# Reading side-chain replacements in a minibinder against a VRR-NUC protein

The target is a VRR-NUC domain-containing protein from a viral metagenome: MIVKLKISEADWQQTVIELAKLSGWSVAHFRSVRVQRKDGSVYYQTPVQADGSGFVDLILAKEGHSVVFAELKVGRNKPSPEQKAWLELLASCPNSQVFLWYPEDFEDVKWILLGGQNNETGGINHGR

The starting design is a 63-residue minibinder: QTIAALIQAKNEEEAVEKLLKKKGMTKEDVEVSKIDPLEIKGKPYYYVILEIKKNSKFYKKNQ

Computed backbone of the complex, before any changes:
Amino acid sequence: MIVKLKISEADWQQTVIELAKLSGWSVAHFRSVRVQRKDGSVYYQTPVQADGSGFVDLILAKEGHSVVFAELKVGRNKPSPEQKAWLELLASCPNSQVFLWYPEDFEDVKWILLGGQNNETGGINHGR
Amino acid sequence: QTIAALIQAKNEEEAVEKLLKKKGMTKEDVEVSKIDPLEIKGKPYYYVILEIKKNSKFYKKNQ
Repeated sequence: MIVKLKISEADWQQTVIELAKLSGWSVAHFRSVRVQRKDGSVYYQTPVQADGSGFVDLILAKEGHSVVFAELKVGRNKPSPEQKAWLELLASCPNSQVFLWYPEDFEDVKWILLGGQNNETGGINHGR
Repeated sequence: QTIAALIQAKNEEEAVEKLLKKKGMTKEDVEVSKIDPLEIKGKPYYYVILEIKKNSKFYKKNQ
């Protein structure tokens, strides 16, 4: 039985970003922004143009390592269909690693970022 | 409800105090849920998870 951690998505994102930067990775974070419609209602979108719908939360790069694409979720939240499509497409690309990370995956996150660089050149790694 | 962060500190007690100070809280507001030590480039860090007590002014009752 896995105990679910009750950590906010914002805290989880900050943790992964900070760990990556401290570990020597360059990090790009694609945040959702609040958009208010004319009628006063609110929705959130990631302001990435073109095929940006569902793009990953993070791109992580470090010299000598495969590029890492990561989607971050908490609790019972799952990737949207658009997010899943992007994760699958990126996973098909050579020289990349693609992860879906929950706080319960923290040991795997540490392994990948701190020095557990896999040897899979052009490899696809399906985390959780 | 939690607060969680990666904190550079000499020990667990300092890590908790630093997180509380950063959030404007005190020990009376929280209970420790988890503290996971790690070393990054030779320096000590702690992944600190604190649960906000229901009687704290920081607790959001409509969660």

The site combines target helix residues, including D11, W12, T15, E18, L19, L22, F106, E107, K110 and L114, with loop residues such as L5, K6, I7 and P103. It is a largely hydrophobic surface interspersed with charges. The binder meets it with three strands: the first carries T2, A4 and L6, the second D36, L38 and I40, and the third Y45, Y47 and I49.

All structures and binding outcomes here are computed, and none comes from an assay. Each mutant is built on and compared with the incumbent, meaning the best design so far.

## T2→P/K41→S

If T2→P/K41→S is made, binding is predicted to be poorer. Binder T2 hydrogen-bonds to the backbone of target K6. Proline lies against target L5, K6 and I7 but cannot donate a hydrogen bond. In a binder loop, S41 gains a bond to the backbone of target L22. The loss at position 2 may outweigh that gain, though the two replacements are not separated.

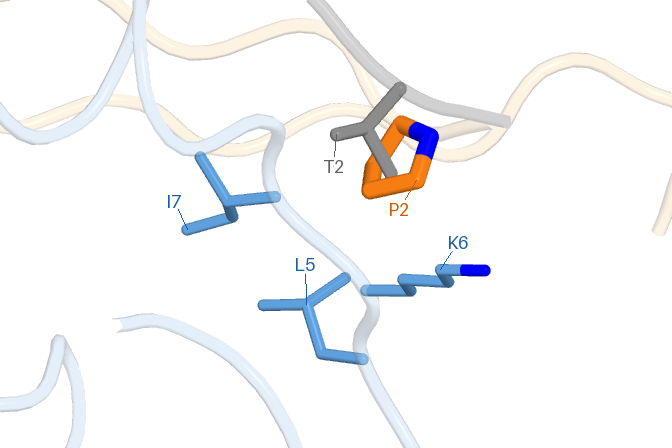
T2→P beside target L5, K6 and I7, with the old side chain in gray, the new one in orange and target residues in blue. The close-ups each come from a single predicted structure, whose polar contacts are dashed; the text goes by what most predictions agree on, which may be fewer bonds.

## L38→H/K41→M

The model suggests that L38→H/K41→M leaves affinity about where it was. Histidine keeps the leucine's contact with target K110, hydrogen-bonds to it and reaches target F106. Binder M41 picks up target L114 while binder I40 loses it, and binder D36 is no longer close to the like charge of target E107. The reshuffle brings no clear gain, so the starting design remains the incumbent.

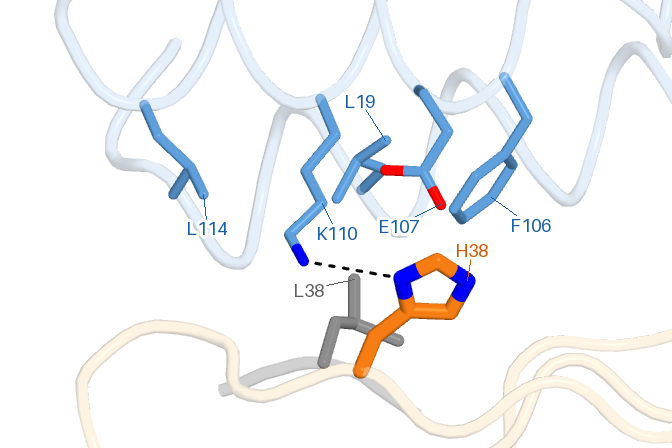
L38→H with target L19, F106, E107, K110 and L114.

## T2→S/S33→E

T2→S/S33→E probably improves binding, according to the prediction. Binder S2 now pairs with target K6 backbone to backbone, as neighboring strands do. On the second strand, E33 grazes target L5, where serine had no lasting contact. Elsewhere, K23 on the binder's first helix gains a salt bridge to target D11. Any of these could contribute, and both replacements carry forward.

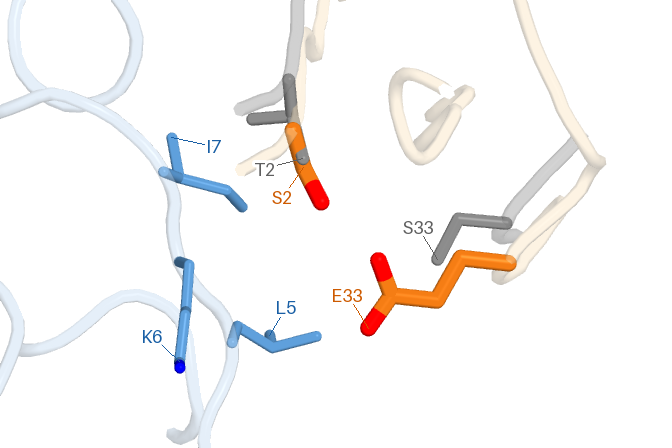
T2→S/S33→E with target L5, K6 and I7.

## L38→D/Y47→M

Due to L38→D/Y47→M, the modelled interaction is badly undermined. Binder D38 forms a salt bridge with target K110, and M47 still touches target T15 and F106. However, binder I40 loses target L19 and binder I49 loses target I7. A new charge pair apparently cannot make up for looser hydrophobic packing across the sheet.

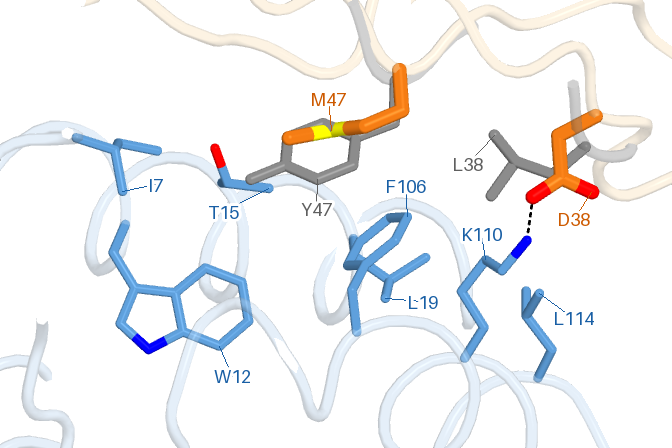
L38→D/Y47→M with target I7, W12, T15, L19, F106, K110 and L114.

## Y47→L/E51→R

With Y47→L/E51→R, predicted binding is comparable, and the incumbent stays. Leucine keeps the tyrosine's contacts with target T15 and F106, while binder position 51 has no steady partner before or after. Binder L6 and E33 gain packing against target E18 and L5, respectively, and the bridge from binder K23 to target D11 goes. Position 47 seems able to manage without a ring, which casts suspicion on D38 in the previous mutant.

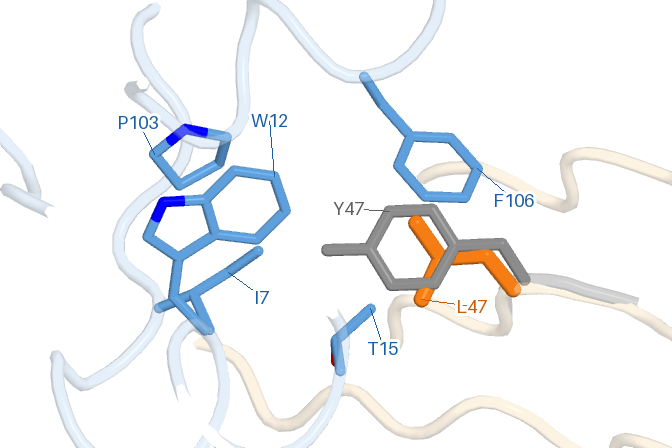
Y47→L with target I7, W12, T15, P103 and F106.

## L38→D/Y47→Q

The model suggests that L38→D/Y47→Q leaves affinity far lower than before. The binder cannot be placed reliably, so there are no new contacts to read. In the incumbent, L38 rests against target K110 and Y47 against target T15 and F106. Making both side chains more polar plausibly strips away too much of the binder's greasy face.

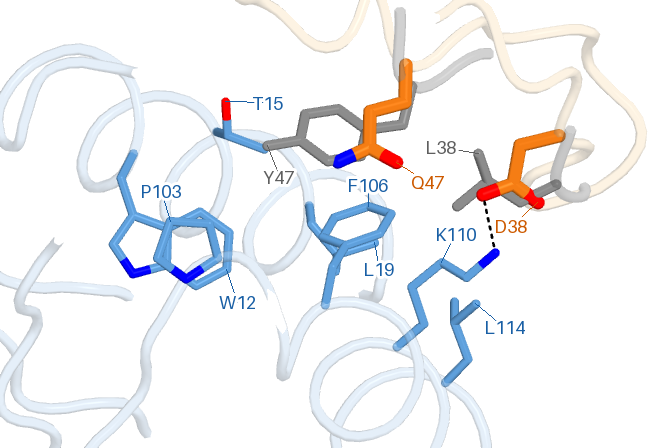
L38→D/Y47→Q with target W12, T15, L19, P103, F106, K110 and L114.

## V16→I/D36→I

V16→I/D36→I is expected to improve binding. Binder D36 touches target F106 and bridges to target K110, but also sits near the negative target E107. Isoleucine gives up both charge interactions and offers F106 a nonpolar neighbor. Binder L38 now reaches F106 too, and binder E33 settles against target L5, although binder A4 loses its backbone hydrogen bond to target D11.

Position 16, in the binder's first helix, has no lasting target contact either way, so I36 is the likelier cause. Both replacements join the incumbent.

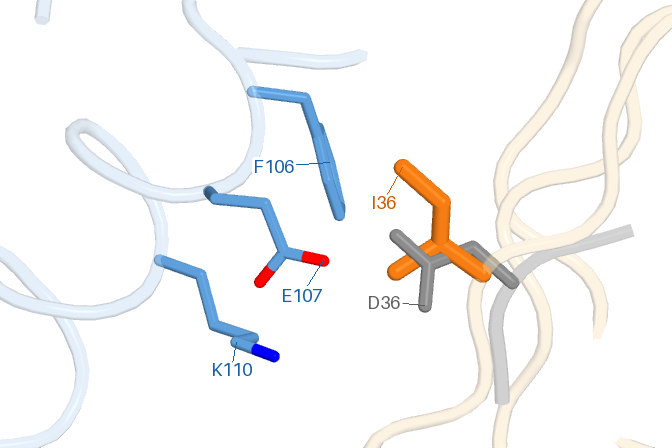
D36→I with target F106, E107 and K110.

## L38→W/Y45→A

Due to L38→W/Y45→A, the predicted interaction is severely weakened, and no dependable binding arrangement emerges. In the incumbent, L38 lies against target F106 and K110, and Y45 covers target L22. Tryptophan may be too bulky for the first spot, or alanine too short for the second, and the pair cannot tell us which.

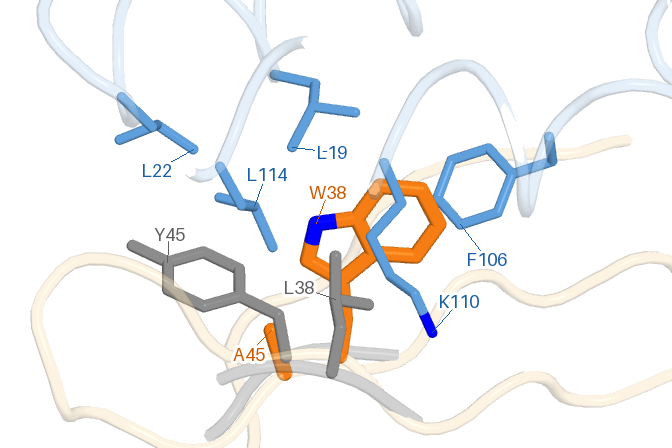
L38→W/Y45→A laid onto the incumbent's pose, with target L19, L22, F106, K110 and L114.

## K23→E/Y45→F

If K23→E/Y45→F is made, binding is expected to be poorer. Phenylalanine still covers target L22, so that contact does not need the tyrosine hydroxyl. Reversing the charge at binder position 23 removes its salt bridge to target D11 and leaves it without a steady partner. That is the more evident explanation, though a cost from F45 cannot be excluded.

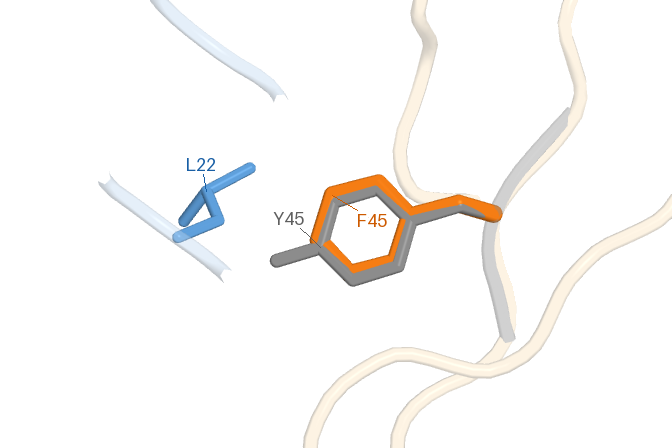
Y45→F with target L22.

## A4→M/L6→E

The model puts affinity far lower after A4→M/L6→E and finds no convincing placement for the binder. In the incumbent, A4 tucks against target I7 and L6 against target L19. Methionine needs much more room than alanine, and glutamate brings a charge to a leucine-to-leucine contact. Either could unseat the first strand.

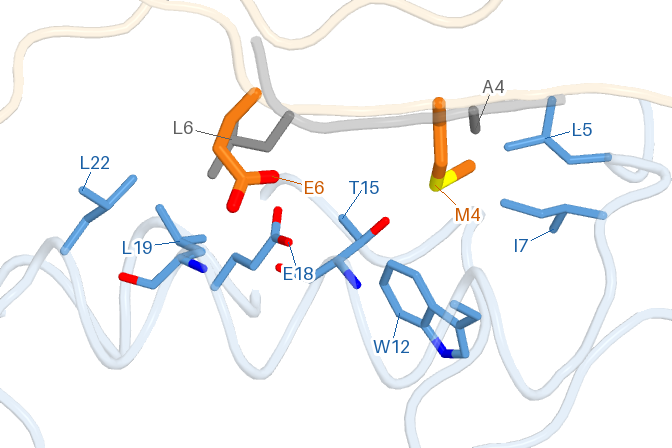
A4→M/L6→E with target L5, I7, W12, T15, E18, L19 and L22.

## E33→D/Y47→R

E33→D/Y47→R probably impairs binding, and the computed drop is large. Binder Y47 lies against target W12, T15 and F106. Arginine keeps F106 and hydrogen-bonds to the backbone of target P103, but loses W12 and T15. The shorter binder D33 only brushes target L5. A charged group likely suits the hydrophobic patch around position 47 poorly, with the weaker L5 contact perhaps adding to the cost.

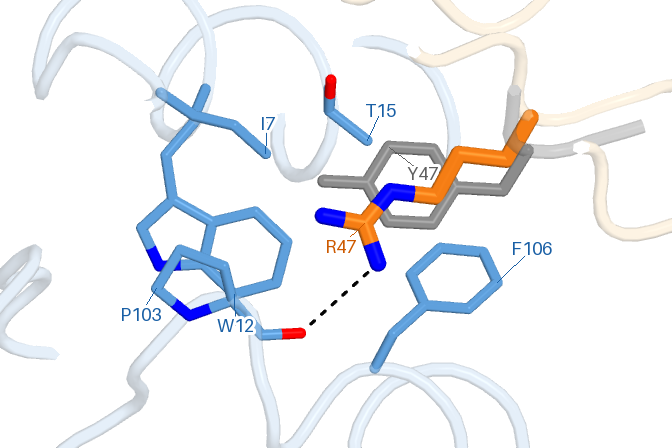
Y47→R with target I7, W12, T15, P103 and F106.

## Q1→N/Y47→W

Due to Q1→N/Y47→W, the modelled interaction is reinforced. Tryptophan keeps target W12, T15 and F106, extends to target L5, I7 and P103, and hydrogen-bonds to T15. Its broad ring, with a polar NH, appears well matched to a greasy patch containing a threonine.

Nearby, binder A4 regains its backbone bond to target D11. Binder S2 and E33 both bond to the backbone of target K6, though S2 no longer uses its own backbone. Binder K23 loses its bridge to D11, and binder I49 loses target I7. At the binder's terminus, N1 merely drops a faint contact with K6, so W47 is the likelier source of the gain. Both replacements carry forward.

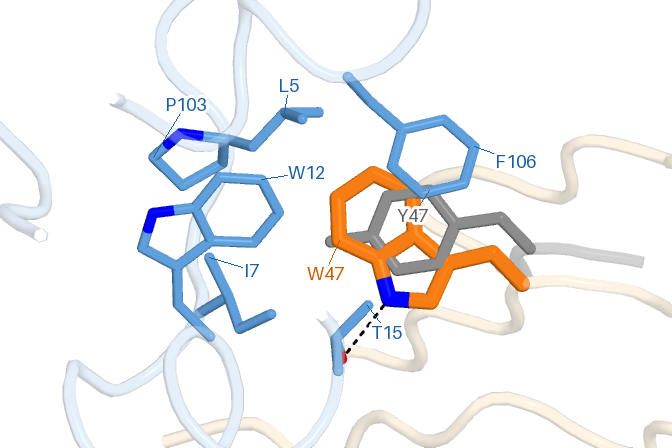
Y47→W with target L5, I7, W12, T15, P103 and F106.

## A4→D/W47→Y

If A4→D/W47→Y is made, binding is predicted to be much poorer. Returning to tyrosine gives up that position's reach to target L5, I7 and P103 and its bond to target T15. Binder D4 makes its own bond to T15 but puts a negative charge beside target D11, and binder E33 lets go of target K6. Repulsion probably compounds the loss of the larger ring.

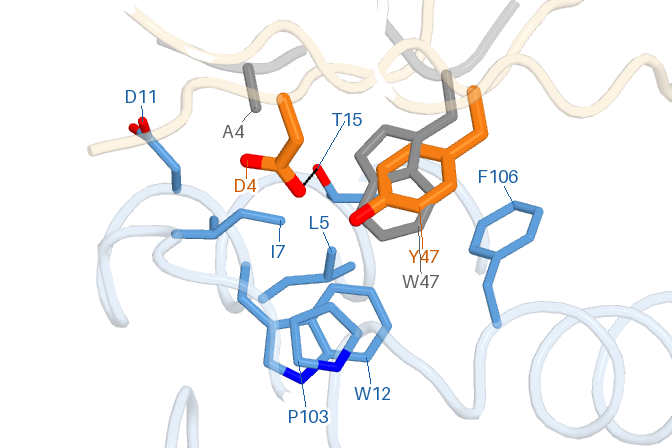
A4→D/W47→Y with target L5, I7, D11, W12, T15, P103 and F106.

## A4→E/Y45→D

The model suggests that A4→E/Y45→D leaves affinity far lower, with no trustworthy pose even though W47 is retained. Judging from the incumbent, glutamate at binder position 4 would approach target D11, and aspartate would replace the ring covering target L22. Both look chemically unfavorable, so neither can take all the blame.

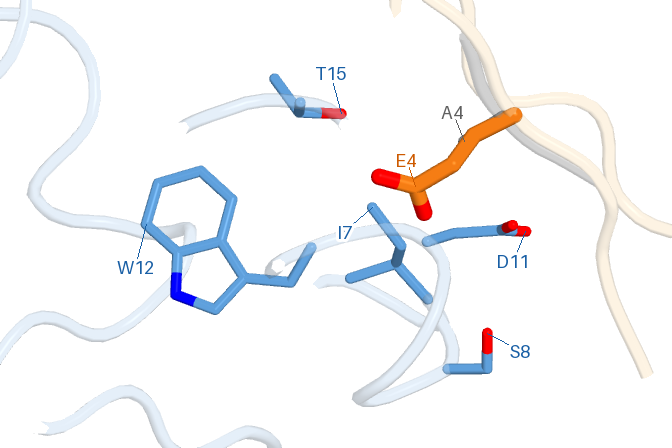
A4→E laid onto the incumbent's pose, with target I7, S8, D11, W12 and T15.

## A4→L/E33→M

A4→L/E33→M is predicted to impair binding greatly. Leucine touches target I7 and D11, but the backbone bond to D11 is gone. Methionine keeps target L5 while losing both packing and bonding to target K6. Binder W47 also loses L5, binder K41 loses target S23, and binder E51 loses a salt bridge to K6. Leucine is uncharged, so bulk alone may be trouble at position 4, although M33 could share responsibility.

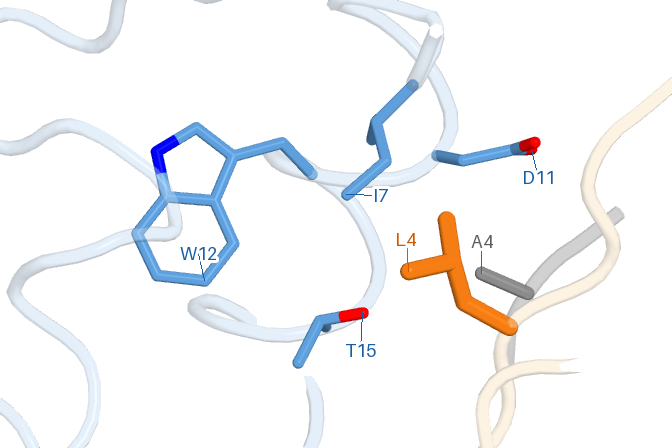
A4→L with target I7, D11, W12 and T15.

## K41→R/I49→L

After K41→R/I49→L, the computed interaction is essentially undisturbed. Leucine meets target L5 just as isoleucine does. In the binder loop, arginine trades the lysine's contact with target S23 for a glancing one with target L22. Both replacements preserve their chemical character, which fits the outcome, and neither is kept.

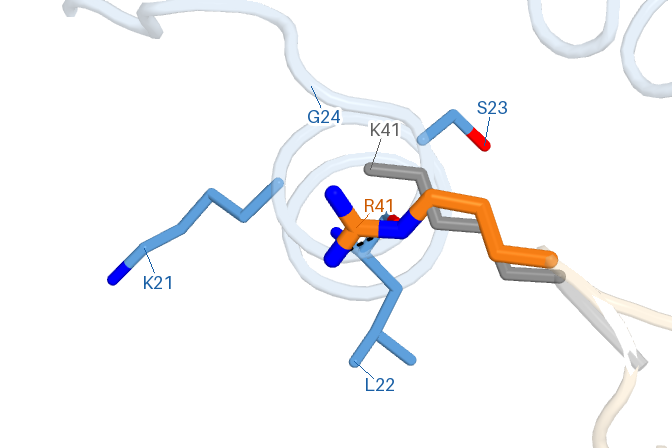
K41→R with target K21, L22, S23 and G24.

## A4→E/E51→Q

With A4→E/E51→Q, binding is expected to be far poorer. Binder E4 hydrogen-bonds to target T15, but loses alanine's contact with target I7 and its backbone bond to target D11, and sets a like charge against D11. Binder Q51 swaps a salt bridge with target K6 for a bond to its backbone. That swap may cost something, but the recurring losses when A4 is replaced make E4 the main suspect.

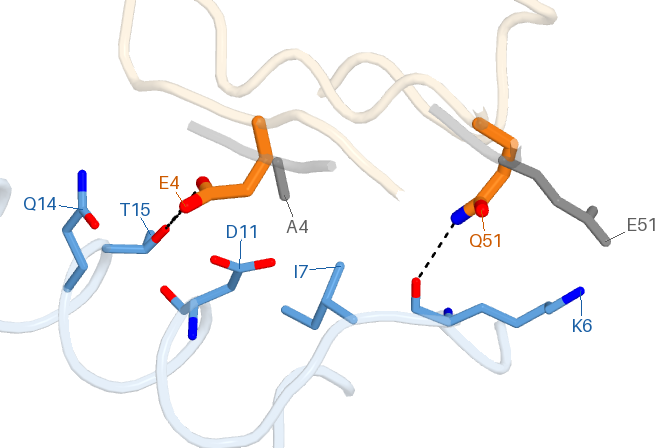
A4→E/E51→Q with target K6, I7, D11, Q14 and T15.

## The resulting design and what the target wants

The best design carries Q1→N/T2→S/V16→I/S33→E/D36→I/Y47→W. It is predicted to bind far better than the start, with a confidently modelled interface.

Its sequence is: NSIAALIQAKNEEEAIEKLLKKKGMTKEDVEVEKIIPLEIKGKPYYWVILEIKKNSKFYKKNQ

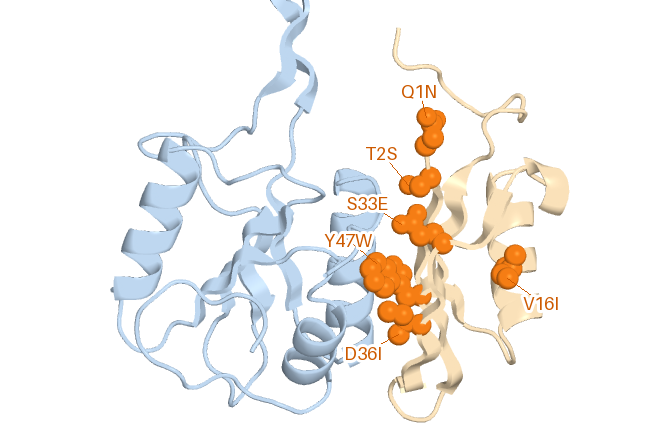
The whole final complex, with the target in pale blue, the binder in pale orange and side chains that differ from the start as orange spheres.

The predictions favor a hydrophobic sheet face centered on binder W47, which spans target L5, I7, W12, T15, P103 and F106. Tyrosine and leucine appear serviceable there, but the mutant with tryptophan does best. Binder I36 and L38 give target F106 nonpolar partners, while binder L6, I40 and Y45 cover the patch at target L19 and L22. Binder position 49 seems to accept isoleucine or leucine, and loop position 41 looks fairly tolerant.

Along the edge, the predictions favor polar partners for target K6: binder S2 and E33 for its backbone, and E51 for its charge. They also favor a small alanine at binder position 4, close to target I7 and D11.

They argue against bulk or acid at binder position 4, acid at 36 or 38, arginine or glutamine at 47, proline at 2, and loss of hydrophobic cover at 6 or 45. Every replacement is tested in a pair, so these are inferences, strongest where the pattern repeats, as it does at position 4.